# Side-chain replacements in a nanobody against a bacterial endonuclease

Target, a bacterial endonuclease: MQKYSVYVMASKSRTLYTGVTNDLERRVHEHKQKMGSKFASRYNINQLVYYEHYSDIRDAIAREKQIKSWRRAKKLALIESVNPEWQDLTIGWYG

Starting nanobody, numbered sequentially along the chain: QVQLVESGGGVVQPGRSLRLSCAASGFTAETLMMGWYRQAPGKQRELVASIITMGGTKNYADSVKGRFTISRDNSKNTMYLQMNSLKPEDTAVYYCARIVPELDPDGMPYKYWGQGTQVTVSS

Backbone model:
Amino acid sequence: MQKYSVYVMASKSRTLYTGVTNDLERRVHEHKQKMGSKFASRYNINQLVYYEHYSDIRDAIAREKQIKSWRRAKKLALIESVNPEWQDLTIGWYG
Amino acid sequence: QVQLVESGGGVVQPGRSLRLSCAASGFTAETLMMGWYRQAPGKQRELVASIITMGGTKNYADSVKGRFTISRDNSKNTMYLQMNSLKPEDTAVYYCARIVPELDPDGMPYKYWGQGTQVTVSS
């Protein structure tokens, strides 16, 4: 069963990057190794601060576009609703 | 129909302990966060402790760090709050909550609440 993720990465200064992927663990690993996105690599956007799962790629893409369209304050509210201390959610993923 | 049911509240003396439980049923979607909130009379509901379910990261309000511990059983259907060294300031109605990837009209994840359980710390 395919799982798609809409996710938000952050730098320490809280510069944000929103993406969609079918393999969240691999994609986040790529961000941490400065692969995949030139923008995210330049600004060290390598902490995973939020994500959602979808079974349908069309729903995931629509959600990604919705979040990308938000003003920064609303993106912050989304992240803080689940992760108020802005912790990197990958703790325990890679050992 | 989703349900969250708290239990374990009561009246205790300062310095004593209580353990709250929250039983969840009817949830079919993966939970993004599960947590405990509290509301004292005349105050806003505040987050006390949470588990961000994707990696099990736990968060605590500064006022309870070192005294309270949030945990869950292996099924993830039951969540607990161990409250040690209770103070009168901890007196409140405690609510369990779950945030799910279902969206409200503003595009924010939906938050479900239990009915609450009273904790009273007094001599």

All structures and binding effects here are computed estimates and would need experiments to confirm them.

## Leu32 to Asp and Lys58 to Pro

The binder's Leu32, in CDR1, rests against target Val82, while its Lys58, in CDR2, grazes target Gln87. The sequence containing Asp32 and Pro58 is predicted to bind more loosely than the start, which remains the working design. No reliable complex emerges. A charge beside valine or a proline-stiffened backbone could be responsible.

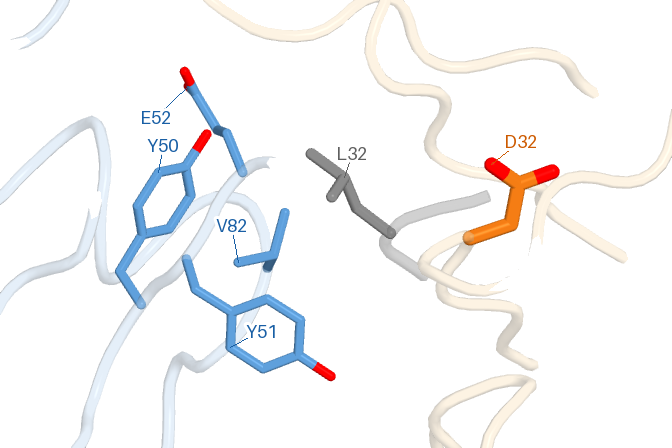
Leu32 to Asp, with the old side chain gray, the new one orange, and target residues including Tyr51 and Val82 blue. Dashes in these pictures mark polar contacts in a single prediction; some don't hold up in repeat predictions, and the text doesn't count them.

## Met33 to Leu and Ile52 to Val

Binder Met33 (CDR1) skims target Ser81 and Val82, and binder Ile52 (CDR2) lies against target Val82, Asn83 and Leu89. With leucine and valine there, the complex is expected to be less stable. Its geometry is uncertain, but the shorter side chains may fit this largely nonpolar patch less well.

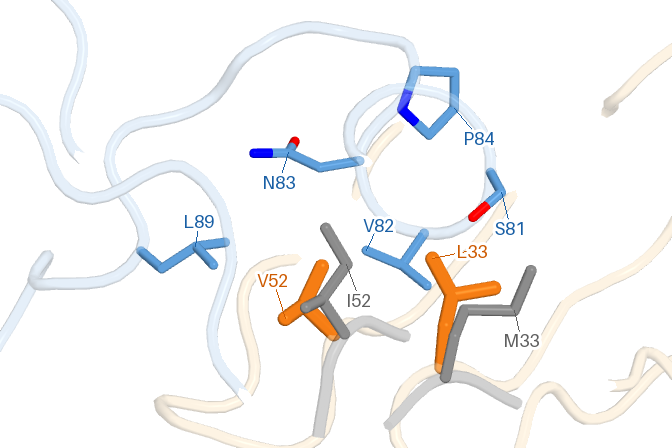
Ile52 to Val and Met33 to Leu, with target Val82, Asn83 and Leu89.

## Met54 to Leu

The binder's Met54, in CDR2, touches target Tyr51. Once it becomes leucine, the predicted grip is about as tight as before, and methionine stays. Leu54 contacts target Tyr51 and Trp93 and forms a backbone hydrogen bond with Tyr51, so added contacts need not bring a gain.

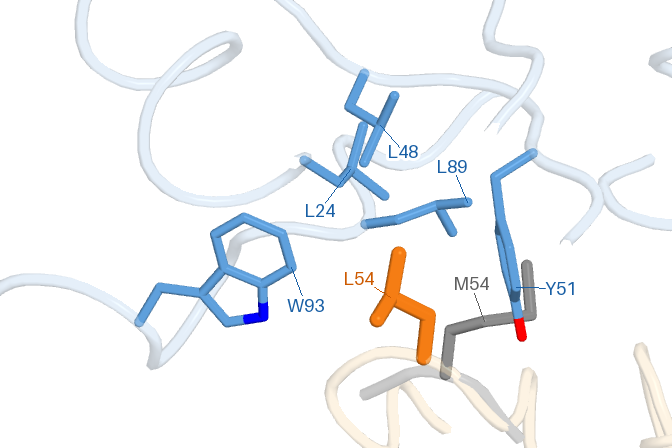
Met54 to Leu, with target Tyr51 and Trp93.

## Gly107 to Ala

Binder Gly107, in CDR3, makes a backbone hydrogen bond with Arg63 on a target helix. With alanine in place, the binder is predicted to underperform the working design by a wide margin. It finds no dependable pose, suggesting that even a methyl group crowds the site or disfavors a backbone shape open to glycine.

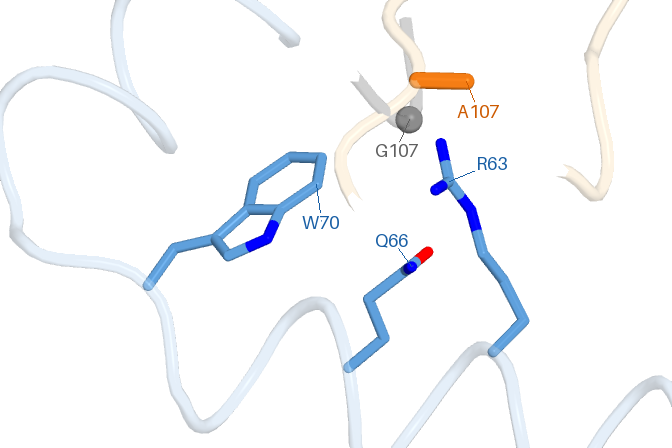
Gly107 to Ala, with target Arg63, Gln66 and Trp70.

## Gly107 to Met and Pro109 to Leu

This candidate changes the same glycine along with binder Pro109, which leans on target Leu78. The sequence containing Met107 and Leu109 is computed to bind more loosely. No clear placement results, and either added bulk or loss of the proline ring might distort CDR3.

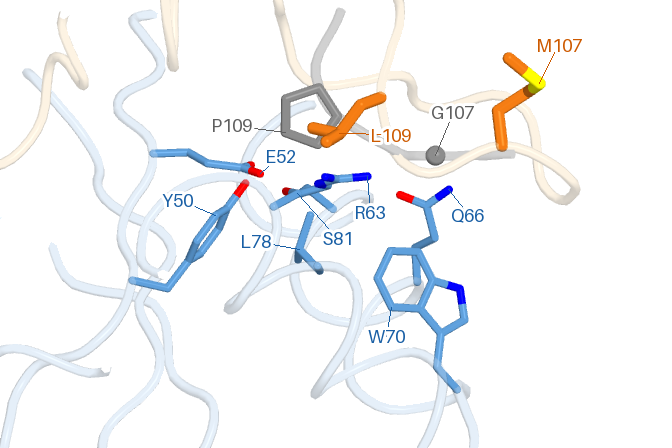
Pro109 to Leu and Gly107 to Met, with target Arg63, Trp70 and Leu78.

## Thr53 to Ser

Binder Thr53, in CDR2, has no consistent contact with the target. Assuming the binder acquires serine here, the modelled complex is more stable, and this becomes the working design. Ser53 sits against Tyr51, on a target strand, and hydrogen-bonds to it. Shedding a methyl group while keeping the hydroxyl probably allows a closer approach.

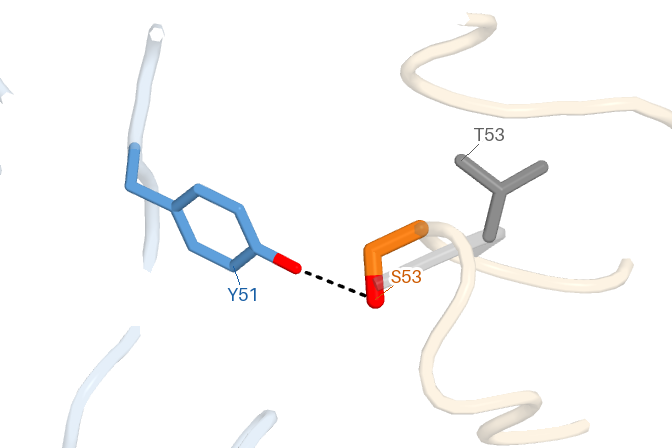
Thr53 to Ser, with target Tyr51.

## Asn59 to Arg and Ile99 to Thr

Binder Asn59 (CDR2) meets Glu85 in a target loop, and binder Ile99 (CDR3) meets target Val82. Once they become arginine and threonine, the predicted grip is far looser, with no trustworthy pose. Arginine may be too long despite its complementary charge, or threonine too polar beside valine.

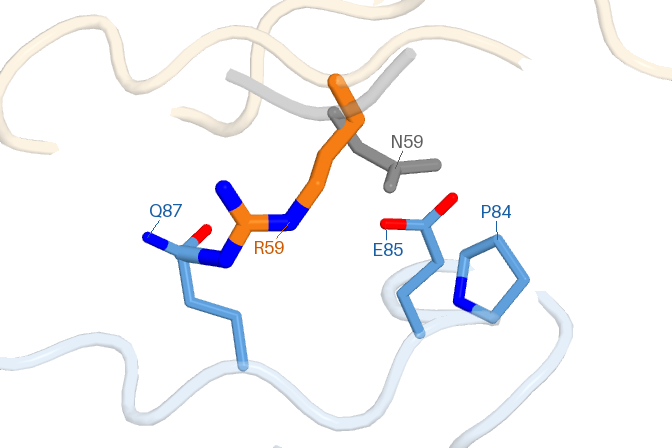
Asn59 to Arg, with target Pro84, Glu85 and Gln87.

## Leu103 to Phe and Gly107 to Lys

Both of these CDR3 residues engage target Arg63, leucine by packing and glycine through its backbone. With Phe103 and Lys107 in place, the binder is expected to fall far behind the working design. The complex is poorly defined. Lysine could crowd and repel the arginine, although the phenyl ring may also contribute.

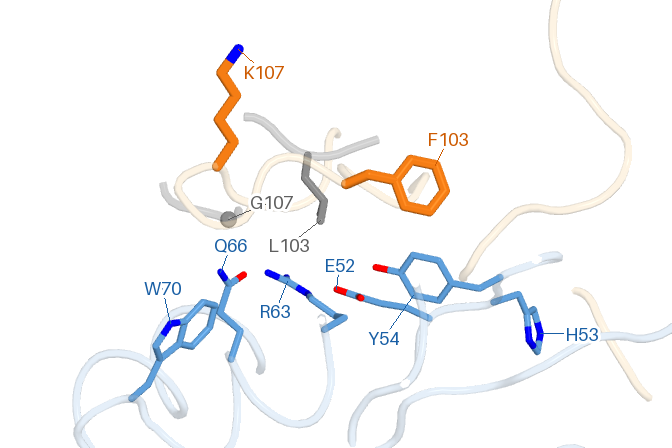
Leu103 to Phe and Gly107 to Lys, with target Tyr54, Arg63 and Trp70.

## Met33 to Tyr and Ser53 to Leu

Binder Met33 now rests on target Val82, and binder Ser53 bonds to target Tyr51. The sequence containing Tyr33 and Leu53 is predicted to bind much more loosely. Tyr33 reaches target Val82 and Pro84, and the binder's framework Leu47 picks up target Glu85, but Leu53 loses hold of Tyr51. That loss plausibly matters, though tyrosine's bulk may hurt too.

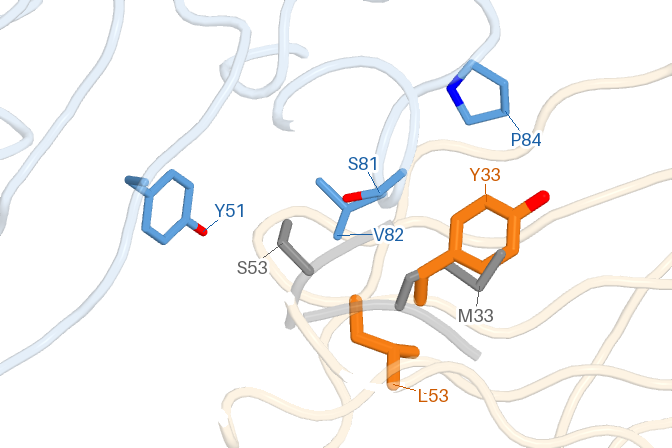
Met33 to Tyr and Ser53 to Leu, with target Tyr51, Val82 and Pro84.

## Ile52 to Leu and Thr57 to Ser

In the binder's CDR2, Ile52 touches target Asn83 and Leu89, and Thr57 touches target Gln87 and Leu89. Assuming they become leucine and serine, the computed complex is far less stable. Leu52 keeps its partners, Ser57 only brushes target Asp88 and Ile91, and binder Pro109 gains target Tyr50. Both replacements remove beta branching, which may help shape this surface.

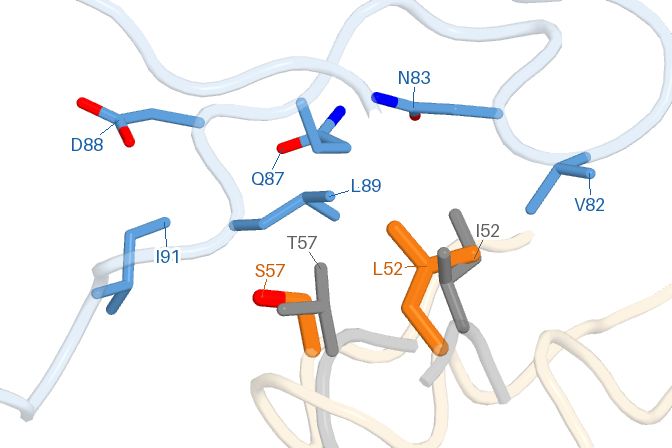
Ile52 to Leu and Thr57 to Ser, with target Asn83, Gln87 and Leu89.

## Met108 to Phe

Binder Met108, in CDR3, nestles among target Trp70, Ala77 and Leu78. Once it becomes phenylalanine, the binder is expected to grip about as tightly, so methionine is retained. The ring keeps Ala77 and Leu78 and trades Trp70 for target Lys74, suggesting that either large hydrophobic side chain serves.

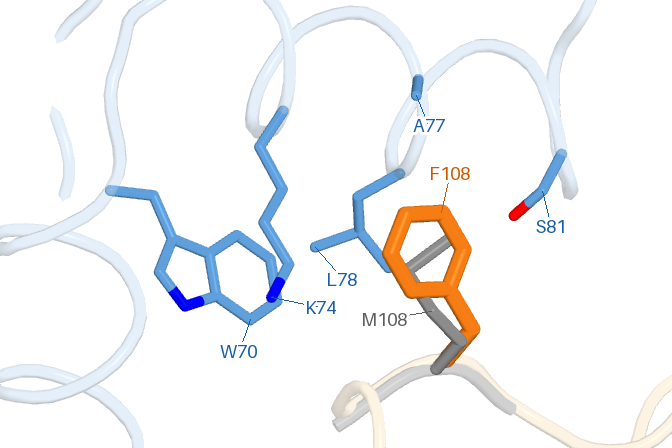
Met108 to Phe, with target Trp70, Lys74, Ala77 and Leu78.

## Leu32 to Phe and Met33 to Trp

Binder Leu32 lightly touches target Tyr50, Tyr51 and Val82, and binder Met33 presses on that valine. With both aromatics in place, the binder is predicted to underperform the working design greatly. Yet Phe32 packs against those same residues, and Trp33 keeps Val82 while hydrogen-bonding to its backbone. The contacts do not explain the decline.

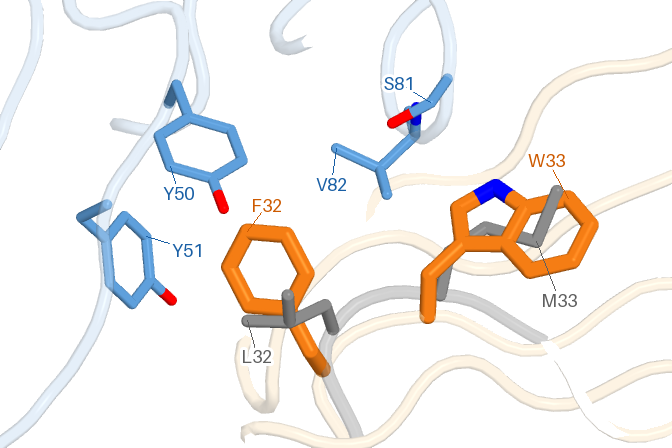
Leu32 to Phe and Met33 to Trp, with target Tyr50, Tyr51 and Val82.

## Lys58 to Asn and Ile99 to Val

Binder Lys58 just reaches target Gln87, while binder Ile99 lies on target Val82. The sequence containing Asn58 and Val99 is predicted to bind more tightly, and both replacements carry forward. Asn58 has no lasting contact, Val99 only skims target Ser81 and Val82, and binder Thr57 loses its packing with Gln87. These sparser contacts leave the gain unexplained, and neither replacement can be credited alone.

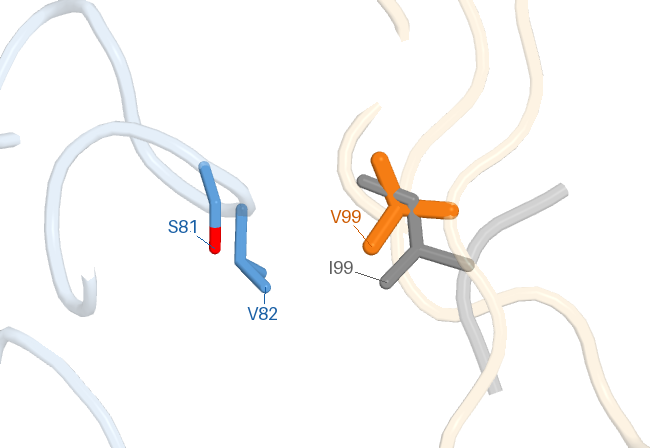
Ile99 to Val, with target Ser81 and Val82.

## Asp106 to Val

Binder Asp106, in CDR3, forms a backbone hydrogen bond with Lys74 on a target helix. Assuming the binder acquires valine, the modelled complex is much less stable and has no settled arrangement. Valine may disfavor the loop shape behind that bond, and it removes a potentially helpful negative charge near lysine.

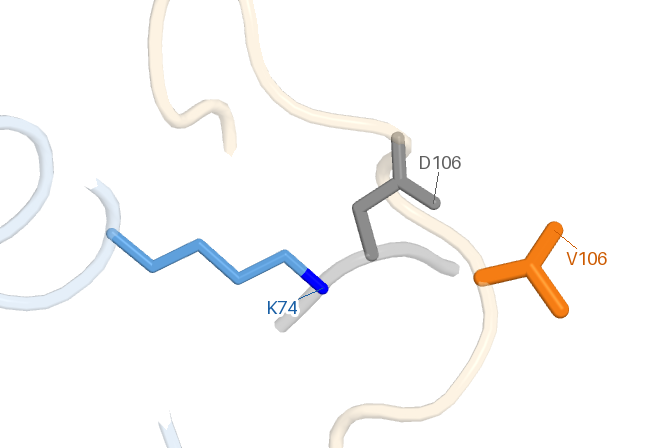
Asp106 to Val, with target Lys74.

## Asn58 to Ile and Pro101 to Leu

Neither binder Asn58 nor Pro101, in CDR3, touches the target consistently. Once they become isoleucine and leucine, the predicted grip is tighter, making this the working design. Leu101 lies against target strand residues Glu52 and Tyr54, Ile58 grazes target Gln87, and binder Thr57 gains packing with target Leu89. Leucine's longer reach plausibly extends the interface, though either replacement could contribute.

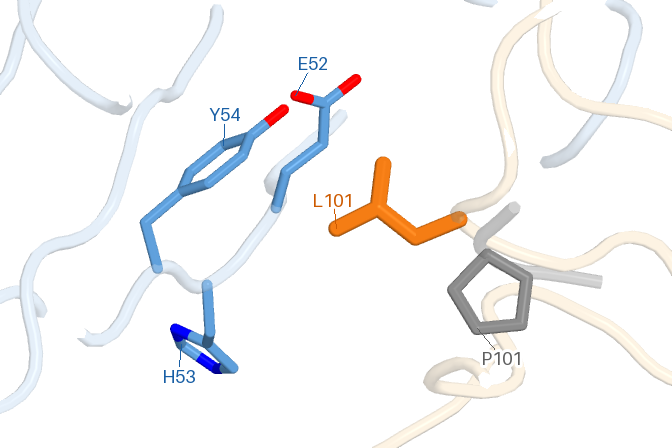
Pro101 to Leu, with target Glu52, His53 and Tyr54.

## Met33 to Ser and Gly107 to Gln

Binder Met33 covers target Val82, and binder Gly107 bonds to target Arg63. With serine and glutamine in place, the binder is computed to do far worse than the working design. No convincing pose appears. Serine may give up nonpolar packing, while glutamine may not fit where glycine does.

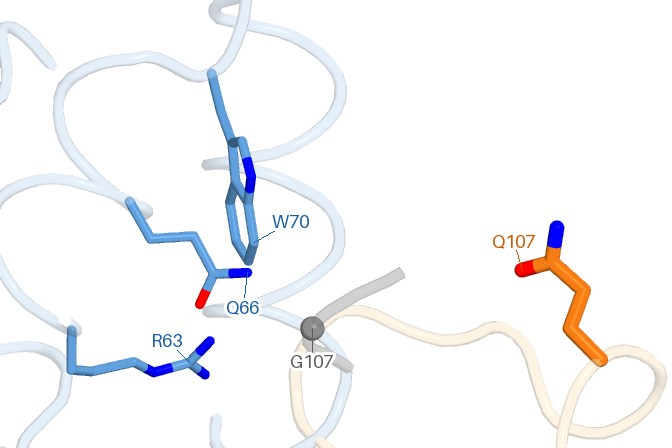
Gly107 to Gln, laid onto the earlier design's pose, with target Arg63, Gln66 and Trp70.

## Met108 to Val and Pro109 to Asn

Binder Met108 spans target Trp70, Lys74, Ala77 and Leu78, and binder Pro109 shares Leu78. The sequence containing Val108 and Asn109 is predicted to bind far more loosely and cannot be placed reliably. Valine may be too short for this helical face, or asparagine too polar and flexible.

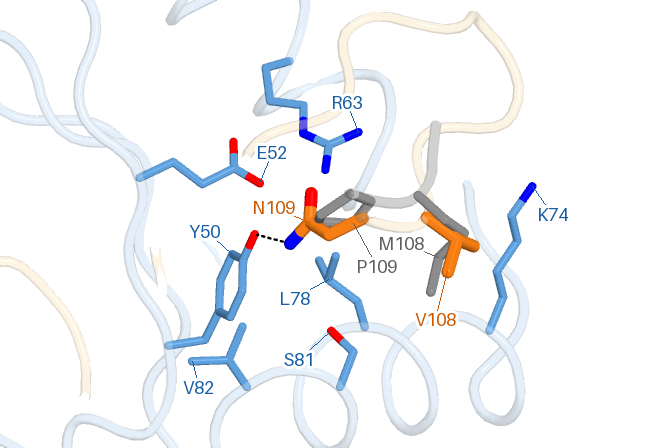
Met108 to Val and Pro109 to Asn, with target Lys74 and Leu78.

## The final design and what this target favors

The best candidate carries Thr53 to Ser, Lys58 to Ile, Ile99 to Val and Pro101 to Leu. It is predicted to bind far better than the start, with a confidently modelled interface.

Final sequence: QVQLVESGGGVVQPGRSLRLSCAASGFTAETLMMGWYRQAPGKQRELVASIISMGGTINYADSVKGRFTISRDNSKNTMYLQMNSLKPEDTAVYYCARVVLELDPDGMPYKYWGQGTQVTVSS

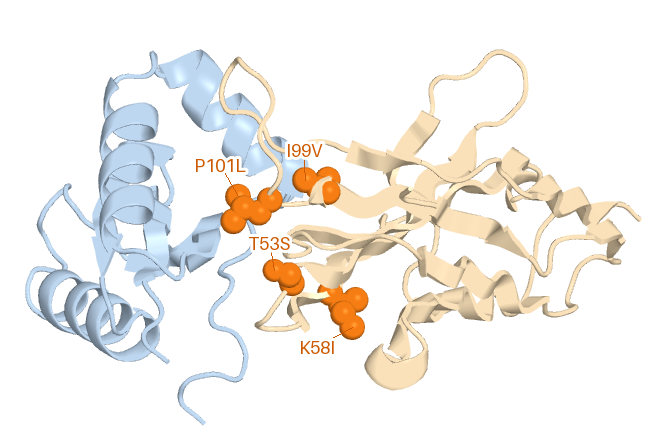
The whole final complex, with the target pale blue, the binder pale orange and side chains that differ from the start as orange spheres.

The predictions favor medium-sized hydrophobic side chains around target Val82, supplied by binder Leu32, Met33, Ile52 and Val99. Binder Thr57 and Asn59 hold the target loop around Gln87. Along the target's strands, binder Glu30 bonds to the backbone of His53, and binder Leu101 covers Glu52 and Tyr54. Serine is preferred to threonine at binder position 53, although its bond to target Tyr51 is not among the final model's main contacts.

Against the target's helices, the predictions favor keeping binder Leu103, Asp106, Gly107 and Pro109, with methionine or phenylalanine at 108. The clearest things to avoid are valine at 106 and a side chain at 107, where every candidate lacking glycine falls behind. Paired replacements argue more tentatively against aromatics at 32 and 33, polar residues in the hydrophobic patches, and loss of beta branching at 52 and 57.